Student: The target is a BON domain-containing protein from Alphaproteobacteria.

Target sequence: MDNITSKVGDAISDTTITTKIKAKLAADSIASAYNISVETNQGVVTVSGKAPNQEAVDRTINIVKDTDGVREVKNNLTIQD

Starting antibody Fv, each chain numbered sequentially: VH: QVQLQESGPGLVKPSQTLSLSCTVSGGSVTDSRYKWSWIRQYPGKGLEWIGYIRYGISTNYNPSLKSRITISQHTSENQFSLKLNSVTVADTAVYYCARTPTGGGGVGAFDIWGQGTMVTVSS VL: QSVLTQPPSASGSPGQSVTISCTGTSSGDLDLDLVSWYQHHPGKAPKLIISEVSKRPSGVPDRFSGSKSGNTASLTVSGLQAEDEAEYYCSSTDILDRYVFGGGTKLTVL

Here is the predicted structure of the unmutated complex.
């Protein structure tokens, strides 16, 4: 998705943000243990899934926050148990 | 104005641990809007990123150095530190601390650097 | 490992323009939309001159400009001045937000 606020040399695309997030989650021993859905719209990231516990939720959200270009995180994770 | 200043010994013997500190003034090491990095430059060569720490969120290390690195924050002194274990002559370099914004303008760039400190690893 | 390739040297006469390239590997694992450029005079701290391909921080003269085409970012220094003689480094991040620097370009003002 192109960012309409820039002309040349623009900020990180939503596609790049999503790809980075998915790569980071896959590389993490805790976050990789369950299925996580990630959608990015203009730097706002919505994270969904059924996490095994609060530790997994917190870890997942920190990874998403620690991704360049992320402006806001919407936490739609639920705990399964 | 935010300023960064490196400190630590200039000479370290092989197999020892290199310990450096970076003092932040005019800002806070706990400001999670920024990543706080260590970067080094070998004599006659280019720059190499070592790792960063982001308060309350993460650390991230250069994979080639990961097994030997610890980056920590010392909030009461408004500092962050680098420990590099088992040094060799190949670790002789100028070491810089630097910061990177995580959002807004300048994302992904080291916008403020310390002056650098020379560390020589020698017997 | 991800690599950013720069020419080792560049030169120009006062008042002319010089362009320095920074090319990522074809594997595409570096985000060239986040390329930044640094000016480094020996004995001093590196200085950020361009972020996000083309954005100049406050205080950087407008004769420094950046662009990107395909897998190559470029820094152009127009109206060359003697103080522009320095080493120039590009940098970007990989998919896991780890940082890579180019090898550096020594710019000589003739």
């Amino acid at each position: 998705m192109d960012n309409i606020t820039s002309k040349v040399g623009d900020a990180i695309s939503d596609t790049t943000i999503t790809t980075k997030i998915k790569a980071k989650l896959a590389a993490d021993s805790i976050a990789s243990a369950y299925n996580i859905s990630v959608e990015t719209n203009q730097g706002v990231v919505t994270v969904s899934g059924k996490a095994p516990n609060q530790e997994a939720v917190d870890r997942t959200i920190n990874i998403v926050k620690d991704t360049d270009g992320v402006r806001e995180v919407k936490n739609n994770l639920t705990i399964q148990d | 104005q935010v300023q960064l200043q490196e400190s630590g010994p200039g000479l370290v013997k092989p197999s020892q641990t290199l310990s450096l500190s970076c003092t932040v003034s005019g800002g806070s090491v706990t400001d999670s809007r920024y990543k706080w990095s260590w970067i080094r430059q070998y004599p006659g060569k280019g720059l190499e990123w070592i790792g960063y720490i982001r308060y309350g969120i993460s650390t991230n290390y250069n994979p080639s150095l990961k097994s030997r690195i610890t980056i920590s924050q010392h909030t009461s002194e408004n500092q962050f530190s680098l420990k590099l274990n088992s040094v060799t002559v190949a670790d002789t370099a100028v070491y810089y601390c630097a910061r990177t914004p995580t959002g807004g303008g300048g994302v992904g760039a080291f916008d403020i650097w310390g002056q650098g400190t020379m560390v020589t690893v020698s017997s | 490992q991800s690599v950013l390739t720069q020419p080792p040297s560049a030169s120009g006469s006062p008042g002319q323009s010089v362009t320095i390239s920074c090319t990522g590997t074809s594997s595409g694992d570096l985000d060239l939309d986040l390329v930044s450029w640094y000016q480094h005079h020996p004995g001093k701290a590196p200085k950020l001159i361009i972020s996000e391909v083309s954005k100049r921080p406050s205080g950087v003269p407008d004769r420094f400009s950046g662009s990107k085409s395909g897998n190559t970012a470029s820094l152009t220094v127009s109206g060359l001045q003697a103080e522009d003689e320095a080493e120039y480094y590009c940098s970007s991040t990989d998919i896991l937000d780890r940082y890579v620097f180019g090898g550096g370009t020594k710019l000589t003002v003739l």

Nothing here is measured: every structure and every effect on binding is a model's prediction.

What happens with heavy-chain Y52F and light-chain D33S together?

Tutor: Predicted binding is about the same, so the starting design remains the running best. In CDR-H2, Y52 hydrogen bonds to target D66, which F52, lacking the hydroxyl, only grazes. Light-chain position 33 makes no lasting contact either way. New hydrogen bonds from light-chain K55 and D94 to target D10 and K20 may offset the loss.

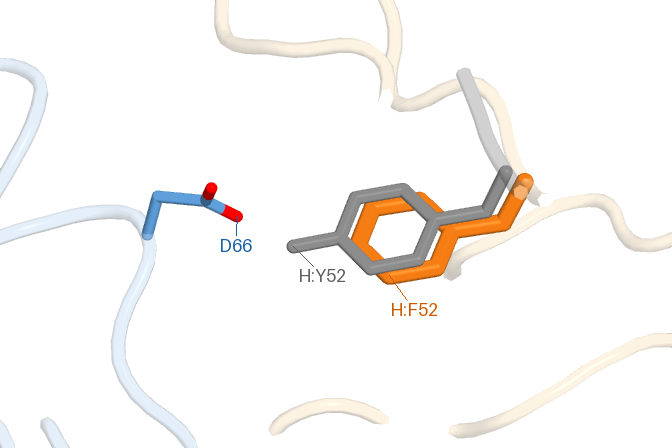
Heavy-chain Y52F near target D66, with the old side chain gray, the new one orange and target residues blue. Throughout, dashed lines are the polar contacts of just the one model drawn; the text goes by what most predictions agree on, which may be fewer bonds.

Student: What about light-chain T93H, in CDR-L3?

Tutor: It is a better predicted binder and becomes the running best. Threonine and histidine both hydrogen bond to K20 on a target helix, while light-chain D97 loses its packing against target K24. The contacts don't explain the gain.

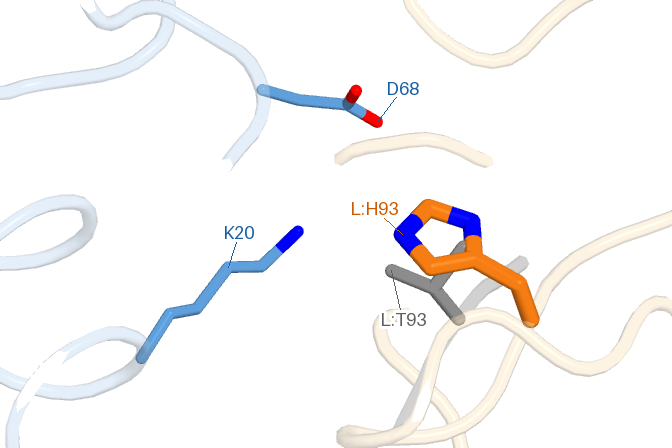
Light-chain T93H with target K20 and D68.

Student: And light-chain I95L, in the same loop?

Tutor: The calculation favors it, and L95 is carried forward with H93. In the running best, isoleucine rests against target K20 and A23; leucine also reaches T19. Branching farther from the backbone probably lets the same hydrophobic bulk fit this helix face better.

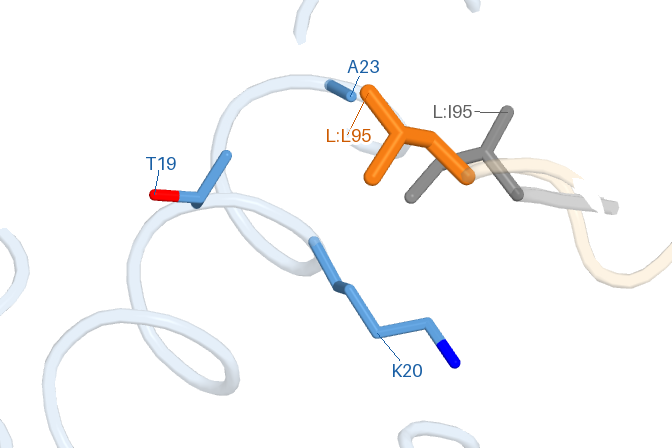
Light-chain I95L with target T19, K20 and A23.

Student: How does light-chain L34Q fare alongside light-chain H93T?

Tutor: The calculation sees little difference, so neither is kept. In CDR-L1, Q34 lies against target I12, which leucine only brushes, and T93 retains the hydrogen bond to target K20. Light-chain D97 gains contacts with target K24 and D68, while L95 loses K20. Opposing effects could be cancelling.

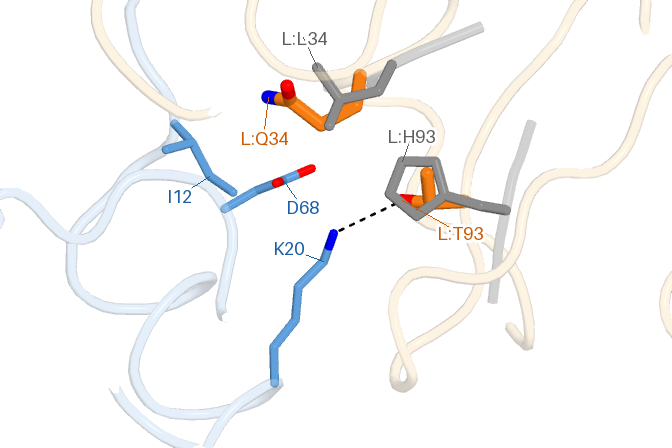
Light-chain H93T and L34Q with target I12, K20 and D68.

Student: What does heavy-chain V107A do in CDR-H3?

Tutor: It gives a poorer predicted binder and is dropped. Valine touches both I12 and D68 in the target's loops. Alanine keeps only I12, and the antibody settles differently, suggesting that a lone methyl group is too small to fill this space.

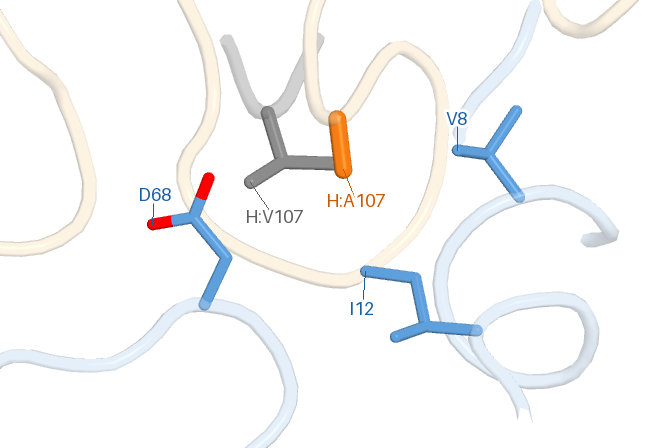
Heavy-chain V107A with target V8, I12 and D68.

Student: Suppose we combine heavy-chain T102F with light-chain D31Q?

Tutor: That variant is strongly disfavored by the calculation. In CDR-H3, T102 makes a backbone-to-backbone hydrogen bond with target G69. F102 loses it and leans against target D66, T67 and D68, while light-chain position 31 skims target T16 before and after. An aromatic ring may suit that polar stretch badly, but the pair doesn't isolate the cause.

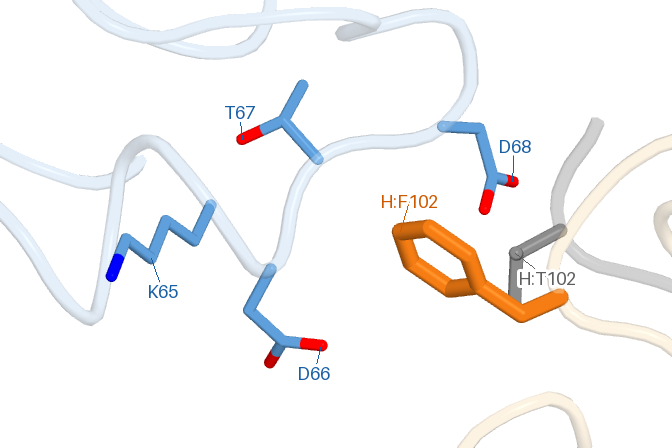
Heavy-chain T102F with target K65, D66, T67 and D68.

Student: And light-chain L34F alone?

Tutor: Predicted binding is essentially unchanged, and the running best stands. Phenylalanine nestles against target I12 and T16, where leucine hardly reaches I12. Extra contact here seems to add little.

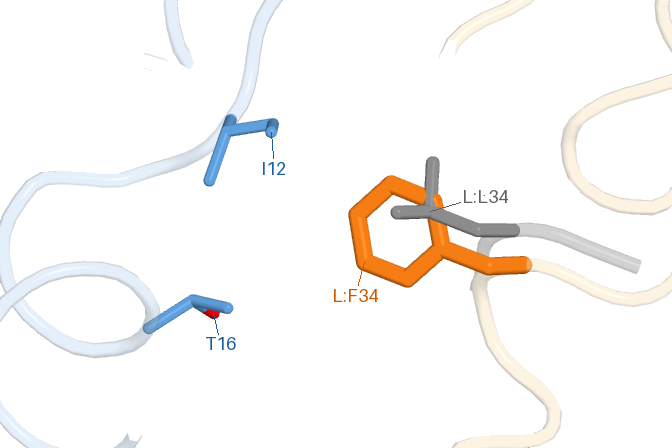
Light-chain L34F with target I12 and T16.

Student: What comes of heavy-chain Y52L with heavy-chain R54L?

Tutor: A much poorer predicted binder, so both are discarded. R54 forms a salt bridge with target D66, and Y52 touches it lightly in the running best. L54 only grazes D66, and L52 loses contact. Heavy-chain I57 also loses its backbone hydrogen bond to target N62, and light-chain D97 ends up near the similarly charged D66. Leucines cannot hydrogen bond to a carboxylate through their side chains, which plausibly contributes.

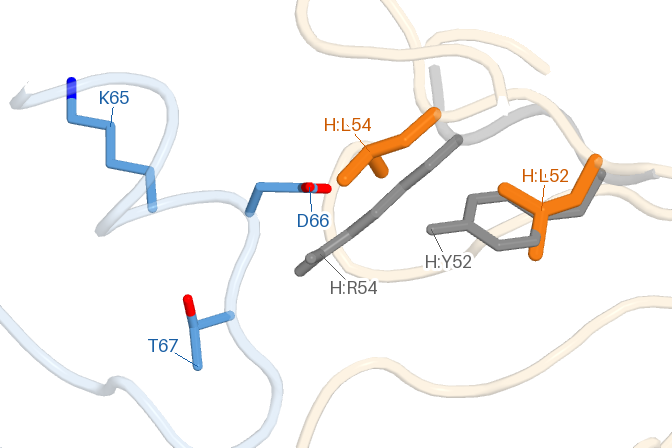
Heavy-chain R54L and Y52L with target K65, D66 and T67.

Student: How about light-chain L95V and L96G?

Tutor: The calculation disfavors the pair, and both leucines stay. L95 covers target T19, K20 and A23, and L96 continues along the helix over A23, K24 and A27. Valine retains only A23, and glycine makes no lasting contact. Lost hydrophobic coverage is the likely cost, though its division between the substitutions is unknown.

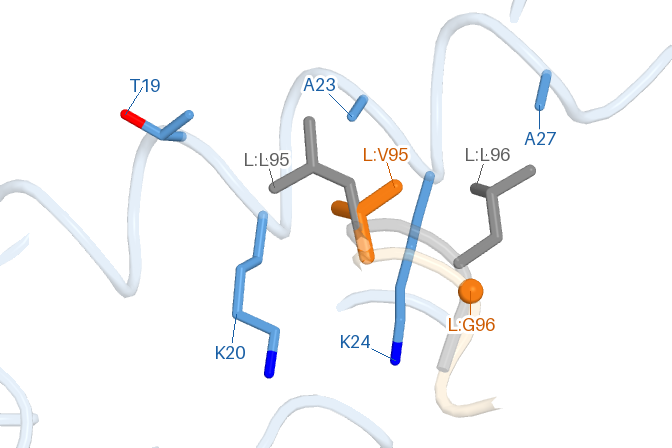
Light-chain L95V and L96G with target T19, K20, A23, K24 and A27.

Student: What about heavy-chain K35N with light-chain L95Y?

Tutor: This is a far poorer predicted binder and is set aside. The model cannot place the antibody with confidence, so the new contacts are unknown. Asparagine cannot replace the salt bridge from K35, in CDR-H1, to target D68, and tyrosine may be too bulky where L95 meets the helix. Either or both could be responsible.

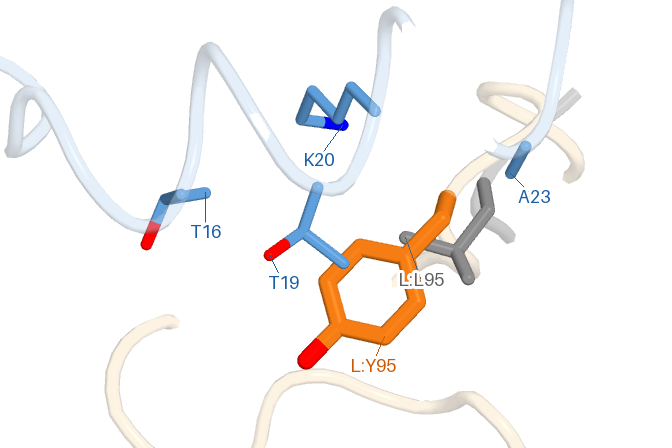
Light-chain L95Y with target T16, T19, K20 and A23.

Student: And heavy-chain R54N together with heavy-chain I57R?

Tutor: They are heavily disfavored by the calculation, leaving the running best in place. N54 trades the salt bridge for hydrogen bonds to target N62 and D66. R57 just brushes N62, giving up isoleucine's backbone hydrogen bond there and its packing against D66. Heavy-chain K35 and Y52 gain hydrogen bonds to D66 as S58 loses its own. The new bonds apparently don't compensate for the losses, but neither substitution can be singled out.

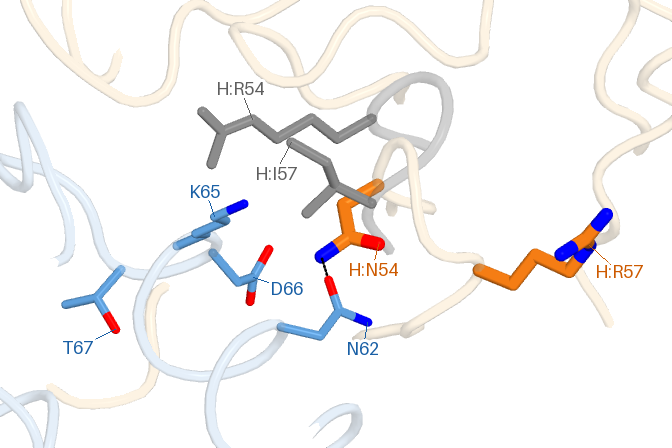
Heavy-chain R54N and I57R with target N62, K65, D66 and T67.

Student: What does heavy-chain R54E do by itself?

Tutor: It makes a much poorer predicted binder, so arginine stays. The salt bridge with target D66 gives way to neighboring negative charges, and the antibody moves on the target. Repulsion is the natural inference.

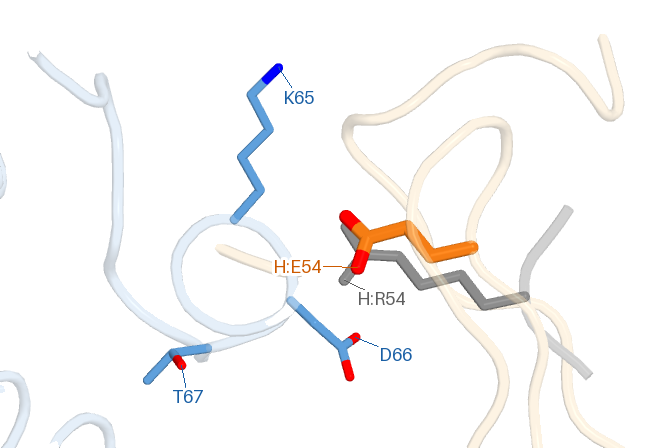
Heavy-chain R54E with target K65, D66 and T67.

Student: What about heavy-chain V107W?

Tutor: It comes out about level in the calculation, and valine is retained. Tryptophan touches target I12 and D68 just as valine does, and heavy-chain T102 gains contact with D68. Taken with V107A, this suggests that reaching both residues matters, while further bulk is merely tolerated.

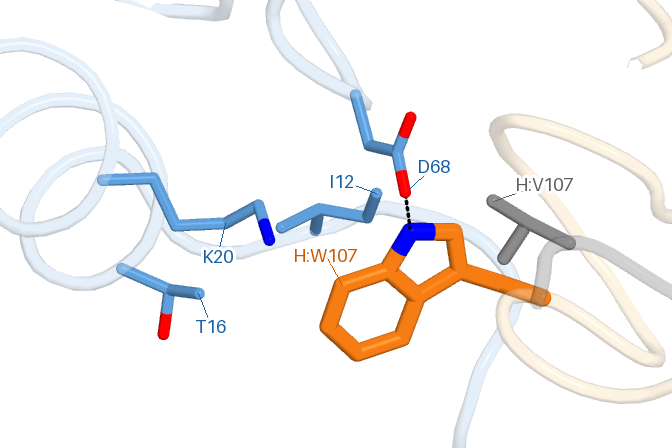
Heavy-chain V107W with target I12, T16, K20 and D68.

Student: How do light-chain L34V and D97E fare together?

Tutor: The variant is a better predicted binder, and both substitutions join the running best. V34 loses leucine's faint contact with target I12. In CDR-L3, E97 keeps aspartate's salt bridges to target K20 and K24, adds packing against those lysines, T67 and D68, and hydrogen bonds to the D68 backbone. This comes despite negative D66 and D68 nearby, and light-chain L95 losing K20. Glutamate's extra methylene plausibly improves its reach, though V34 may contribute.

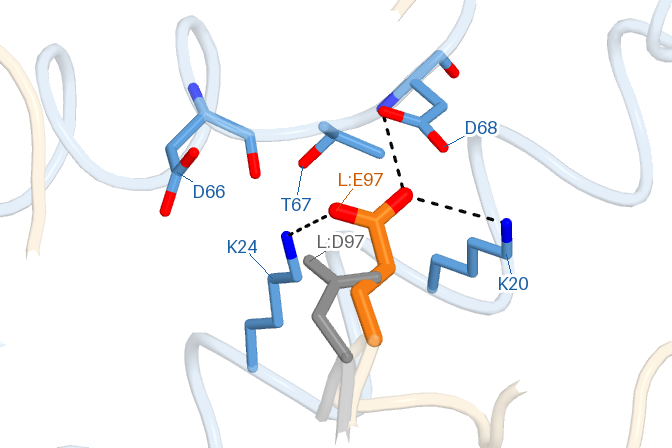
Light-chain D97E with target K20, K24, D66, T67 and D68.

Student: And heavy-chain T102V with light-chain E97D?

Tutor: The calculation strongly disfavors them, and neither is adopted. V102 keeps the backbone hydrogen bond to target G69 but lacks threonine's hydroxyl. D97 keeps the salt bridges but loses glutamate's packing and its bond to the D68 backbone. Light-chain L95 regains target K20, while heavy-chain R54 loses a hydrogen bond to the target K65 backbone. This fits a preference for glutamate, without clearing V102.

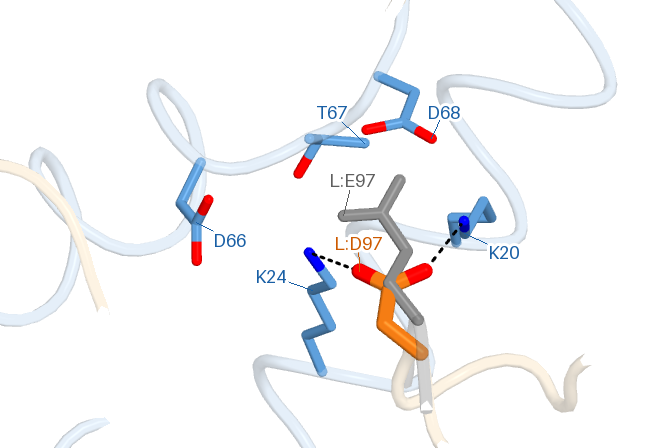
Light-chain E97D with target K20, K24, D66, T67 and D68.

Student: What happens with heavy-chain G108K and light-chain E97S?

Tutor: The result is a far poorer predicted binder, also discarded. In CDR-H3, K108 presses against target D68, which glycine only skims, but forms no salt bridge. S97 offers just a hydrogen bond to target K24. The antibody repositions and, despite some new contacts, heavy-chain K35, T102 and V107 lose their holds on target D68, G69 and I12, respectively. Crowding by lysine and the loss of glutamate's charge are both plausible causes.

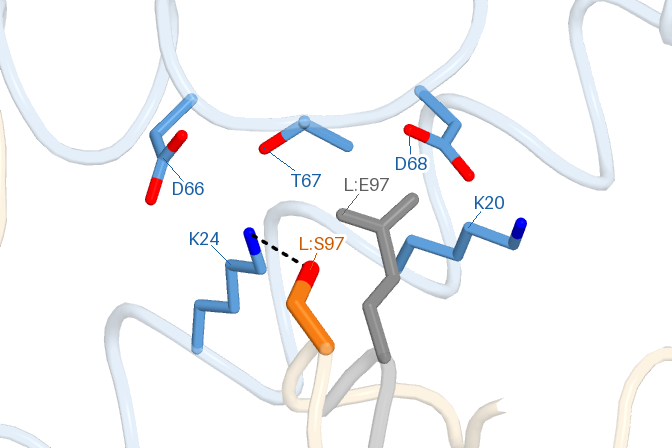
Light-chain E97S with target K20, K24, D66, T67 and D68.

Student: What about heavy-chain R54H with heavy-chain G56E?

Tutor: The pair is favored by the calculation and becomes the running best. H54 gives up arginine's salt bridge to target D66 and its bond to the K65 backbone, instead lying against D66 and hydrogen bonding to it. Position 56 only grazes target N62, before and after. Heavy-chain K35 gains packing and a hydrogen bond with D66, though it nears positive target K24, and heavy-chain S58 loses its bond to D66. A salt bridge from position 54 thus seems dispensable, but the credit can't be assigned to either substitution.

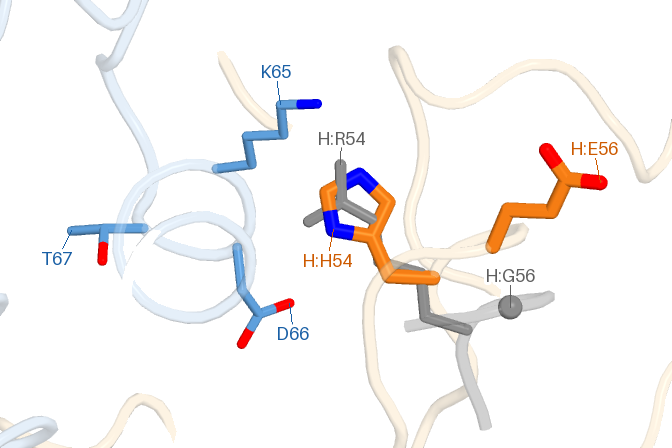
Heavy-chain R54H and G56E with target K65, D66 and T67.

Student: Which design is best overall?

Tutor: That last variant, a far better predicted binder than the start, with a confidently modelled interface. It carries heavy-chain R54H and G56E, and light-chain L34V, T93H, I95L and D97E.

Final sequence: VH: QVQLQESGPGLVKPSQTLSLSCTVSGGSVTDSRYKWSWIRQYPGKGLEWIGYIHYEISTNYNPSLKSRITISQHTSENQFSLKLNSVTVADTAVYYCARTPTGGGGVGAFDIWGQGTMVTVSS VL: QSVLTQPPSASGSPGQSVTISCTGTSSGDLDLDVVSWYQHHPGKAPKLIISEVSKRPSGVPDRFSGSKSGNTASLTVSGLQAEDEAEYYCSSHDLLERYVFGGGTKLTVL

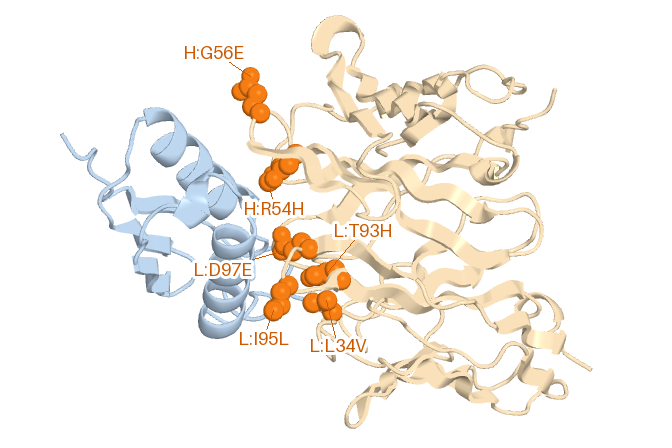
The whole final complex, with the target pale blue, the binder pale orange and side chains that differ from the start as orange spheres.

Student: What does this target want from a binder?

Tutor: The predictions favor complementing an acidic patch and a lysine-bearing helix. Around target D66 and D68, they favor a positive charge at heavy-chain K35 and hydrogen-bond donors such as heavy-chain Y52 and H54, with I57 packed alongside. In CDR-H3, T102 bonds to the target G69 backbone, and position 107 does well with valine or something larger spanning I12 and D68.

On the helix, they favor leucines at light-chain 95 and 96 over target T19, A23 and A27, histidine at 93 bonding to K20, and a long acidic side chain, E97, bridging K20 and K24. Extra contact from light-chain 34 brings no evident gain.

The clearest things to avoid are a negative charge at heavy-chain 54 and alanine at heavy-chain 107. With less certainty, because the substitutions come in pairs, the predictions also argue against leucines facing target D66, replacing heavy-chain K35, I57 or T102, and shrinking the light-chain leucines at 95 and 96 or the glutamate at 97.